# Refining an antibody Fv against an RNA polymerase alpha domain protein

The target was an RNA polymerase alpha subunit C-terminal domain-containing protein from Empedobacter: MKNNKIHSSSLSTKAKNTLSDFYWLTIGGKKIYKEISFSDVEPVNLAQISKLRNVGIITIKELTNFCKENDINYKAYKKPVDNRGRNKKQKQHA

The starting binder was an antibody Fv: VH: QVQLVQSGAEVKKPGASVKVSCKASGYTDDYTFIHWVRQAPGQGLEWMGRIVILIGVTKYAPRLQDRVTMTRDTSTSTVYMELSSLRSEDTAVYYCARTNFYIEEYYWGQGTTVTVSS VL: DVVMTQSPLSLPVTLGQPASISCKSSQSLILEDGINFLHWFQQRPGQSPRRLIYKGSKRASGVPDRFSGSGSGTDFTLKISRVEAEDVGVYYCMQDMWEPYTFGQGTRLEIK

Backbone model:
């Protein structure tokens, strides 16, 4: 199986950084950034990645589409139903 | 200023479980870890595992993984360590410690004495 | 598991004299880009541990400059240039490169 490196992919800088941060936070490997491959993070756990506060839906959609287009195994993100989460920032003026 | 405050001392019988808490005051981000390290009387330090506080992902020392569970409550910035099927050799001071992947910091809680008496 | 071996285990020192503690690891603690995963902790009597030296040679905040760390690969050294009474305690090396993270057995420093 060919090991493609995350840093050399067509992903955005944000998406690349998200995957390498997730590798270090969860898998706990000690590879330098340039050596982290997609096989190191498969299946790409988008459900867990989406819990990171610095990761938004744009990055999640990019990673999902990239995994589909490149046959990379992933665990899907499912947006939780949460009316409170939608209203937090809107209530700052109250 | 980061401060880690642990729950009080526990006395348990063999076969029971213990759940120790560690409350972190101060800022917590995506890259904050809480580790648990124990020290038996007169002995050295043993790393038990760690949790990424905001997303809840855990890693445990293989010797303990069948008996240890780490959880967190993000609303109170509190981490819990539960050790089941206690034995006399689990008698120790249990420390929580906070680290961060990007920020060079290392803070320790005051320790929680757990005594397992037969 | 990576075995961390400290020597000596007991270190009586005269006030004002230097002290040196050795730590050897069973595996290299240096990543290919040079990052060092060896750290030193101090535990004073009755206290929680605190970090003295991180990444082999960097002093943690608030640690006096009489403490220094050196070494590479599998051989590491903690030095105290002039021992003071407050330096009494147990010193541990620790590695966080390989899980499970492991500590040395400790070196008890005492004033003779």

The site included a helical patch around target D21, W24 and L25, a stretch from K30 to E35, and the segment K51 to N54. VH loops covered the helical patch and K51 to N54, while VL loops faced K30 to E35.

Binder residues are marked VH or VL and numbered sequentially along each chain; unmarked residues belong to the target. All structures and binding outcomes here were computed, not measured.

## Design 1: VH D30N/Y31E/I55L

VH D30N/Y31E/I55L was predicted to be detrimental to binding relative to the starting Fv. Originally, VH D30 hydrogen-bonded to the backbone of R53 and N54, VH Y31 bonded to D21 and N54, and VH I55 lay against K51 and L52. The variant could not be placed reliably, but a glutamate near D21 may have been repelled.

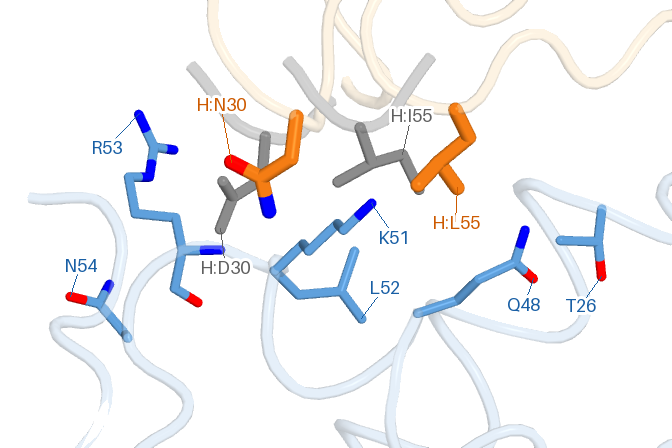
VH D30N/I55L beside target K51 to N54, with old side chains gray, new ones orange and target residues blue. Only one of the repeated predictions is pictured each time, with dashes for its possible hydrogen bonds; the text goes by what most predictions agree on, which may be fewer bonds.

## Design 2: VH Y31D/L54I and VL M97K

With VH Y31D/L54I and VL M97K, the Fv was modelled to bind more weakly than the running best. VH L54 had rested on R53, and VL M97 had grazed K30. The new contacts were uncertain, although replacing the VH Y31 ring with an acid plausibly cost its packing against D21 and L25.

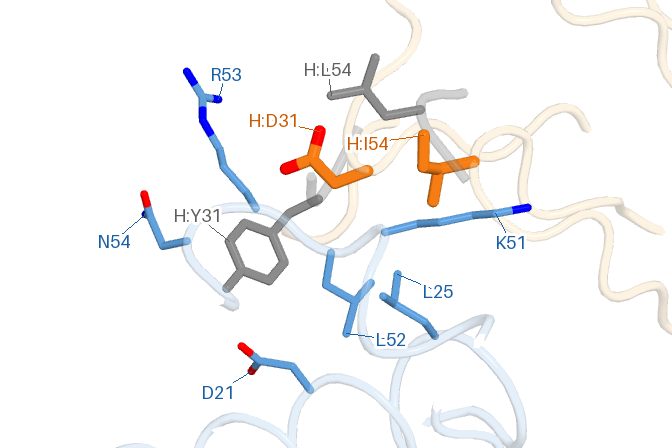
VH Y31D/L54I with target D21, L25, R53 and N54.

## Design 3: VH F33I

VH F33I made for a better predicted binder and became the running best. In CDR-H1, the phenylalanine had pressed against L25, whereas isoleucine only brushed it. Reduced contact did not explain the gain, though a smaller side chain may have eased crowding.

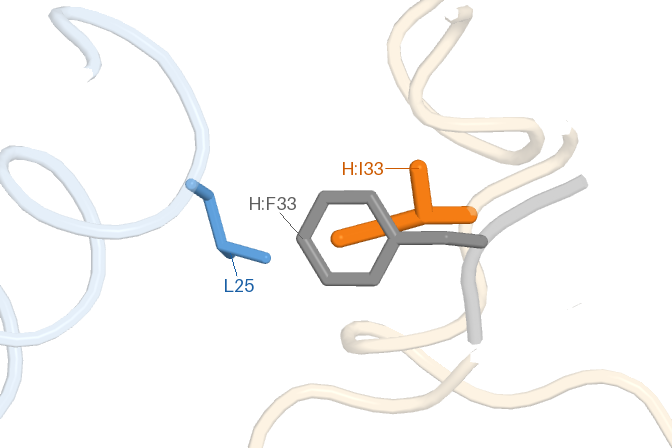
VH F33I next to target L25.

## Design 4: VH Y31D and VL L31T/E32S

Introducing VH Y31D and VL L31T/E32S lowered predicted binding sharply. In CDR-L1, VL L31 had contacted W24, K30 and I32, and VL E32 had touched I32. No dependable complex emerged. Removing nonpolar surface from both chains at once may have been too costly.

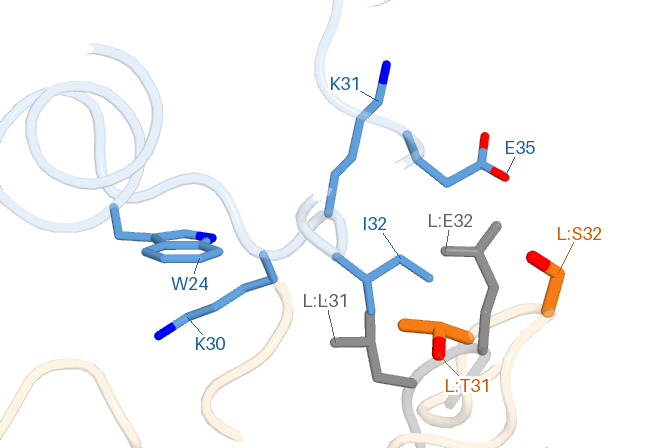
VL L31T/E32S with target W24, K30, I32 and E35.

## Design 5: VH Y31D/I55L

The binder with VH Y31D/I55L was predicted to underperform the running best. VH D31 lost the tyrosine's contacts with D21, L25 and N54 and scarcely reached R53. VH L55 kept K51 but traded L52 for Q48. VH T28 and VH D30 also lost their hydrogen bonds to R53, suggesting a wider disturbance of CDR-H1.

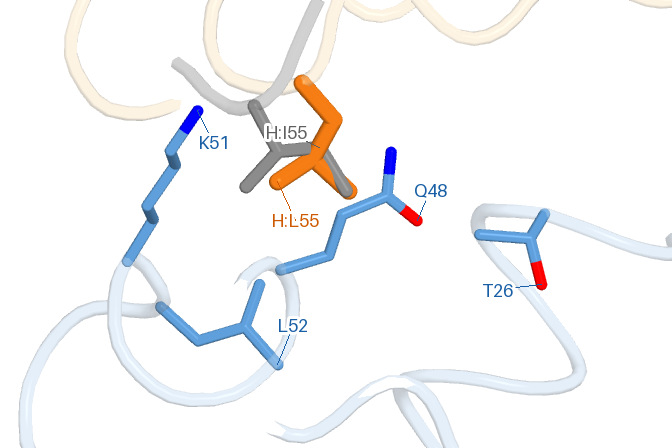
VH I55L among target Q48, K51 and L52.

## Design 6: VH F101M and VL E32S/M97R

For the variant with VH F101M and VL E32S/M97R, computed affinity improved, and all three swaps were carried forward. In CDR-H3, VH F101 had met W24, while the flexible methionine spread across D21, W24 and L25. VL S32 exchanged packing on I32 for a hydrogen bond to E35, a carboxylate better suited to a hydroxyl than to another acid.

VL R97 only skimmed G29 and K30, where methionine had packed against K30. Elsewhere, VH R50 gained a bond to the T26 backbone and VH Y31 lost its bond to N54. No single swap could be credited.

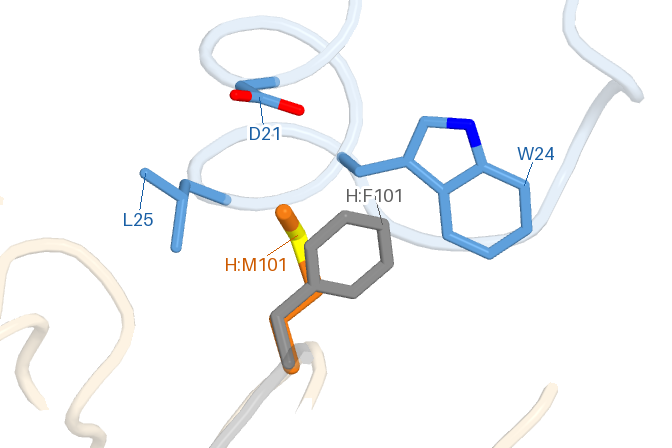
VH F101M with target D21, W24 and L25.

## Design 7: VL L31S

VL L31S was expected to harm binding relative to the running best. Leucine had nestled among W24, K30 and I32, but serine made only a glancing contact with I32, and VL F37 lost its contact with W24. This patch appeared to need nonpolar bulk.

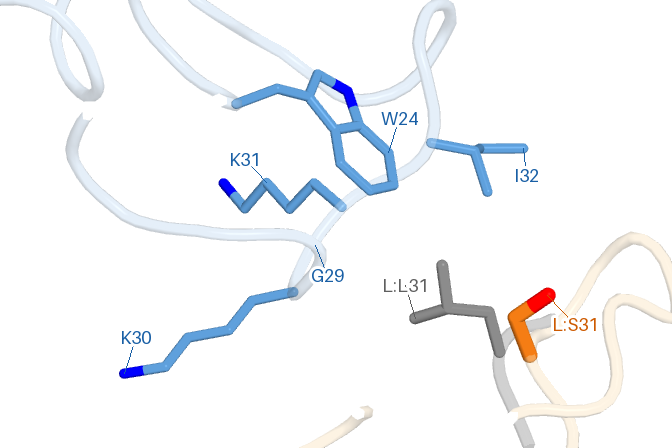
VL L31S with target W24, K30 and I32.

## Design 8: VH D30T

The VH D30T binder was modelled to bind more weakly than the running best. Threonine still touched L52 but made none of the aspartate's hydrogen bonds to R53 and N54. VH T28 and VH L54 also let go of R53, and VH R50 of T26. A lone hydroxyl seemed a poor substitute for a carboxylate that could accept several bonds.

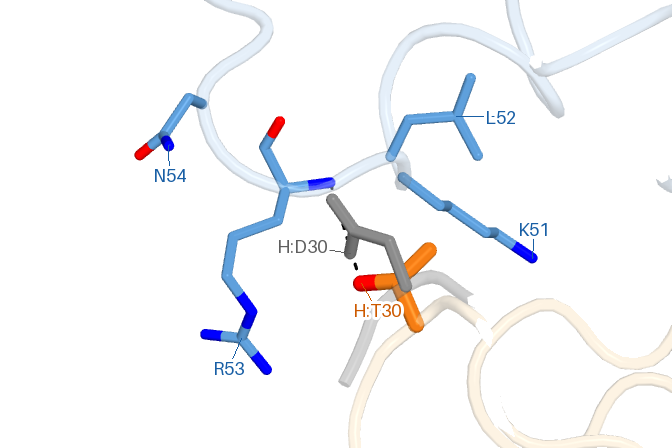
VH D30T beside target L52, R53 and N54.

## Design 9: VH I55L

VH I55L made for an essentially unchanged binder in the prediction and was not kept. This CDR-H2 position retained F22 and L52 while giving up K51. The tolerance pointed to VH Y31D as the likelier problem in design 5, although the background sequence differed.

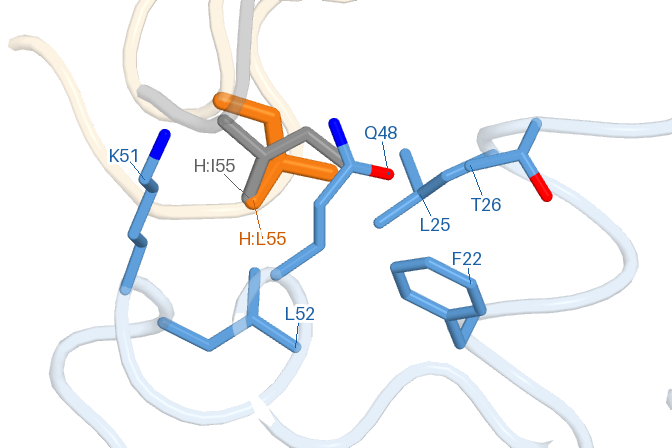
VH I55L with target F22, K51 and L52.

## Design 10: VH L54S

Introducing VH L54S left predicted binding about intact, and the running best stood. Serine gave up the leucine's packing against R53 and lightly touched K51 and L52, while VH D30 lost a bond to N54. Those contacts seemed dispensable here.

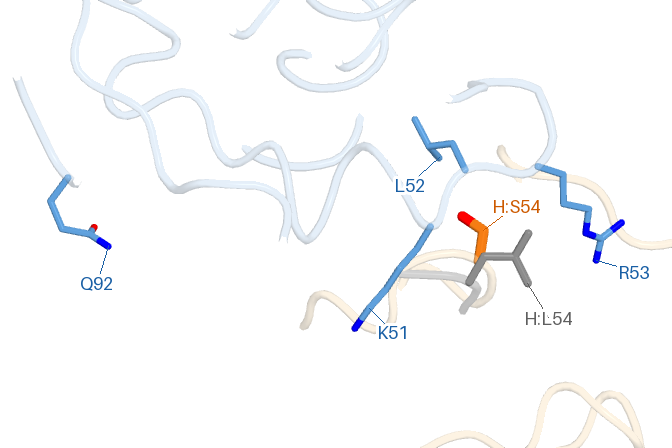
VH L54S near target K51, L52 and R53.

## Design 11: VH D29G and VL D33E

The binder with VH D29G and VL D33E was computed to fall short of the running best. VL E33 stayed against I32, while VH G29 lost a faint contact with R53. Next door, VH D30 gained a salt bridge to R53 but released its backbone and L52, and VH T28 lost its bond to R53. Glycine may have loosened the loop, though neither swap was tested alone.

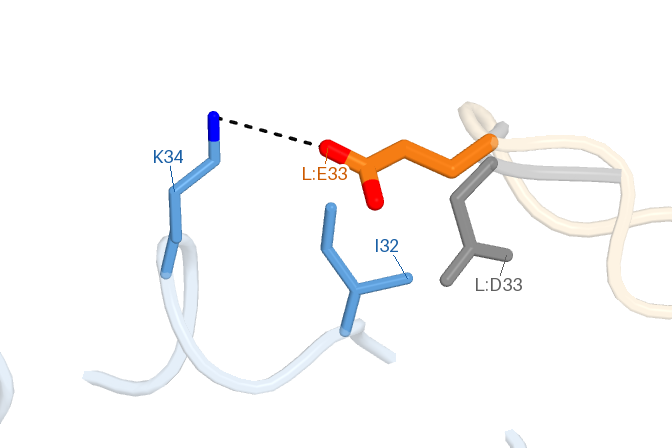
VL D33E with target I32 and K34.

## Design 12: VH D30W/R50W/I55E

For the VH D30W/R50W/I55E variant, predicted affinity declined steeply, and its position on the target was unresolved. VH D30 had bonded to the backbone of R53 and N54, and VH R50 to that of L25 and T26. Bulky tryptophans probably could not reproduce those bonds, and VH E55 put a charge where isoleucine had met the nonpolar F22 and L52.

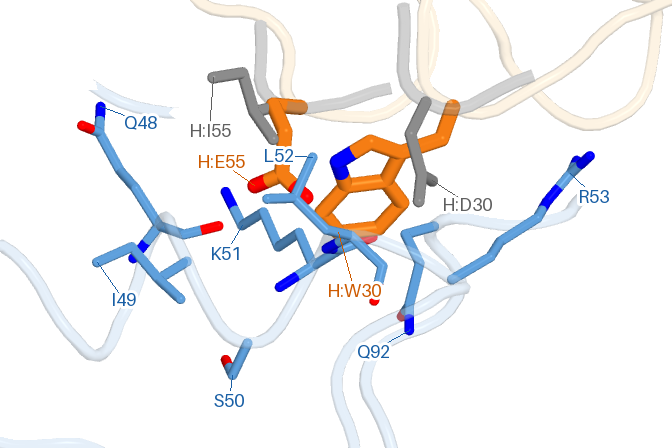
VH D30W/I55E laid onto the earlier design's pose, beside target Q48 to R53.

## Design 13: VH Y31D/M101F and VL W98H

VH Y31D/M101F with VL W98H was predicted to be highly detrimental to binding. VH Y31 and VH M101 had both covered D21 and L25, whereas VL W98 had no consistent contact. Without a trustworthy complex, disruption at the helical patch was only a plausible explanation.

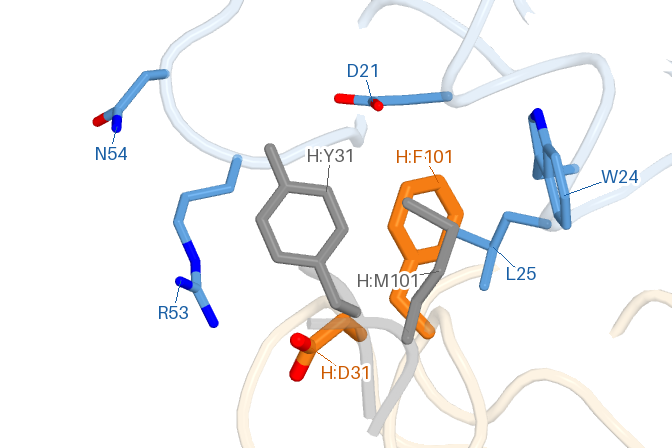
VH Y31D/M101F with target D21, W24, L25 and N54.

## Design 14: VH T28K

With VH T28K, the Fv was expected to bind more weakly than the running best. The threonine's backbone had hydrogen-bonded to R53, but lysine found no stable partner. VH D30 also lost L52 and its bonds to the R53 and N54 backbone. Threonine may have shaped the loop, or lysine may have been repelled by R53.

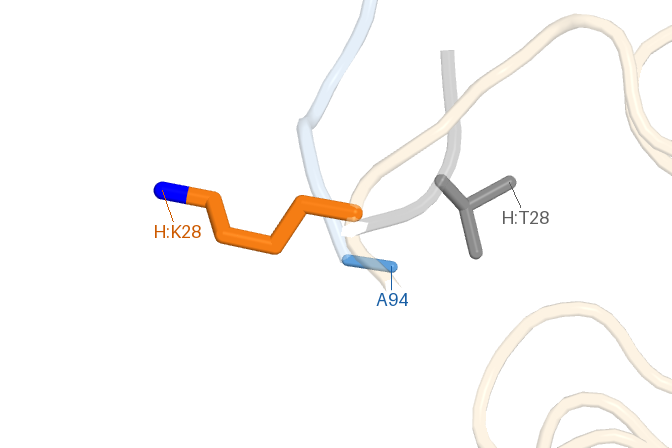
VH T28K with target A94.

## Design 15: VH D30T and VL R97E

VH D30T with VL R97E made for a far worse predicted binder. VH T30 kept L52 and bonded to the K51 backbone instead of R53 and N54, and neighbouring contacts fell away as in design 8. VL E97, like the arginine, hardly touched K30. Since VH D30T alone had cost less, VL R97E probably added harm, which its sparse contacts did not explain.

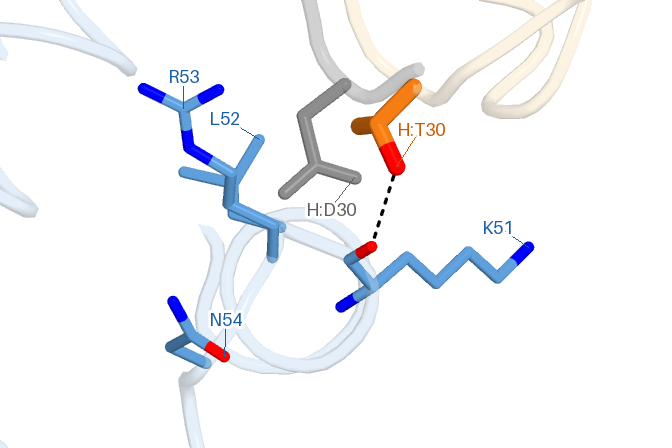
VH D30T with target K51 to N54.

## Design 16: VH L54I and VL F37Y

The binder with VH L54I and VL F37Y was predicted to outbind the running best and replaced it. Both swaps preserved their contacts, VH I54 with R53 and VL Y37 with W24. VH Y31 regained its bond to N54, while VH D30 lost one to N54 but still held its backbone. A subtly better fit was plausible, but the contacts singled out neither swap.

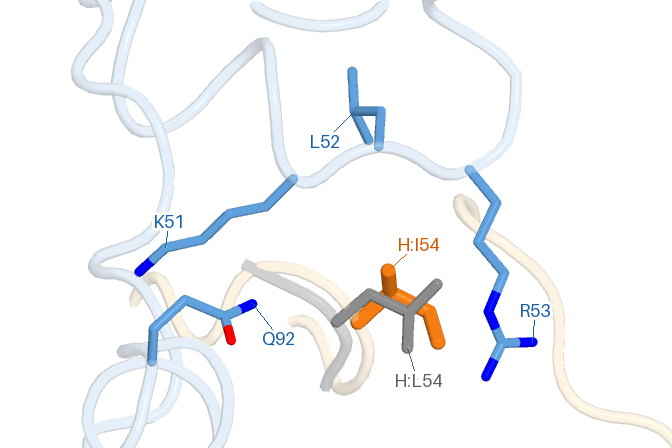
VH L54I beside target K51, L52 and R53.

## Design 17: VH D30Q/M101V

For the VH D30Q/M101V variant, modelled affinity declined. The longer VH Q30 held L52 and R53 but missed the N54 backbone, and the short VH V101 reached L25 but not D21 or W24. VH K59 gained a bond to the I27 backbone, while VH T28, VH Y31 and VH I54 lost contacts with R53 or N54. Either change in reach could have mattered.

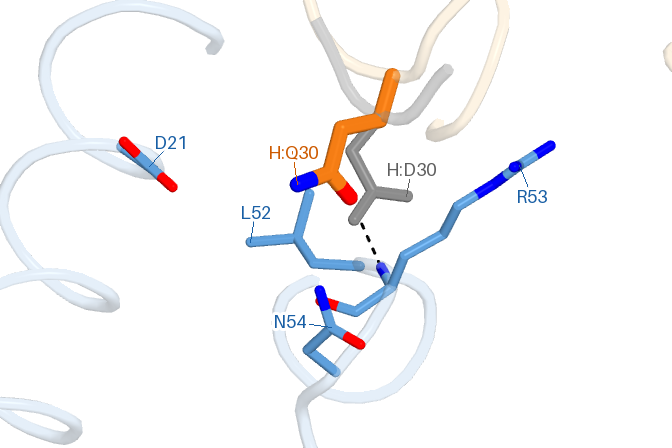
VH D30Q with target L52, R53 and N54.

## What this target wants from a binder

Design 16 was the best overall, with far better predicted binding than the start. It carried VH F33I/L54I/F101M and VL E32S/F37Y/M97R.

Final sequence: VH: QVQLVQSGAEVKKPGASVKVSCKASGYTDDYTIIHWVRQAPGQGLEWMGRIVIIIGVTKYAPRLQDRVTMTRDTSTSTVYMELSSLRSEDTAVYYCARTNMYIEEYYWGQGTTVTVSS VL: DVVMTQSPLSLPVTLGQPASISCKSSQSLILSDGINYLHWFQQRPGQSPRRLIYKGSKRASGVPDRFSGSGSGTDFTLKISRVEAEDVGVYYCMQDRWEPYTFGQGTRLEIK

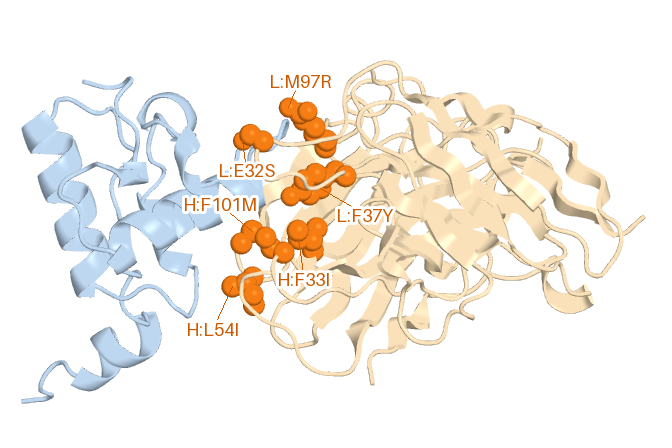
The final complex, with the target pale blue, the binder pale orange and side chains that differ from the start as orange spheres.

The predictions favor a CDR-H1 that grips R53 and N54, with threonine at VH 28 and aspartate at VH 30. They also favor tyrosine at VH 31, spanning D21, L25 and N54, and isoleucine over phenylalanine at VH 33. At VL 31, a nonpolar side chain such as leucine should cover W24, K30 and I32.

Flexible methionine at VH 101, a small hydrogen-bond donor at VL 32 facing E35, and tyrosine at VL 37 against W24 are favored too, though only as parts of combined swaps. CDR-H2 appears more forgiving, accepting serine at VH 54 and leucine at VH 55.

The predictions argue against lysine at VH 28, threonine at VH 30 and serine at VL 31. Combined swaps further caution against acids at VH 31 or VL 97, glycine at VH 29, and other replacements for the VH 30 aspartate.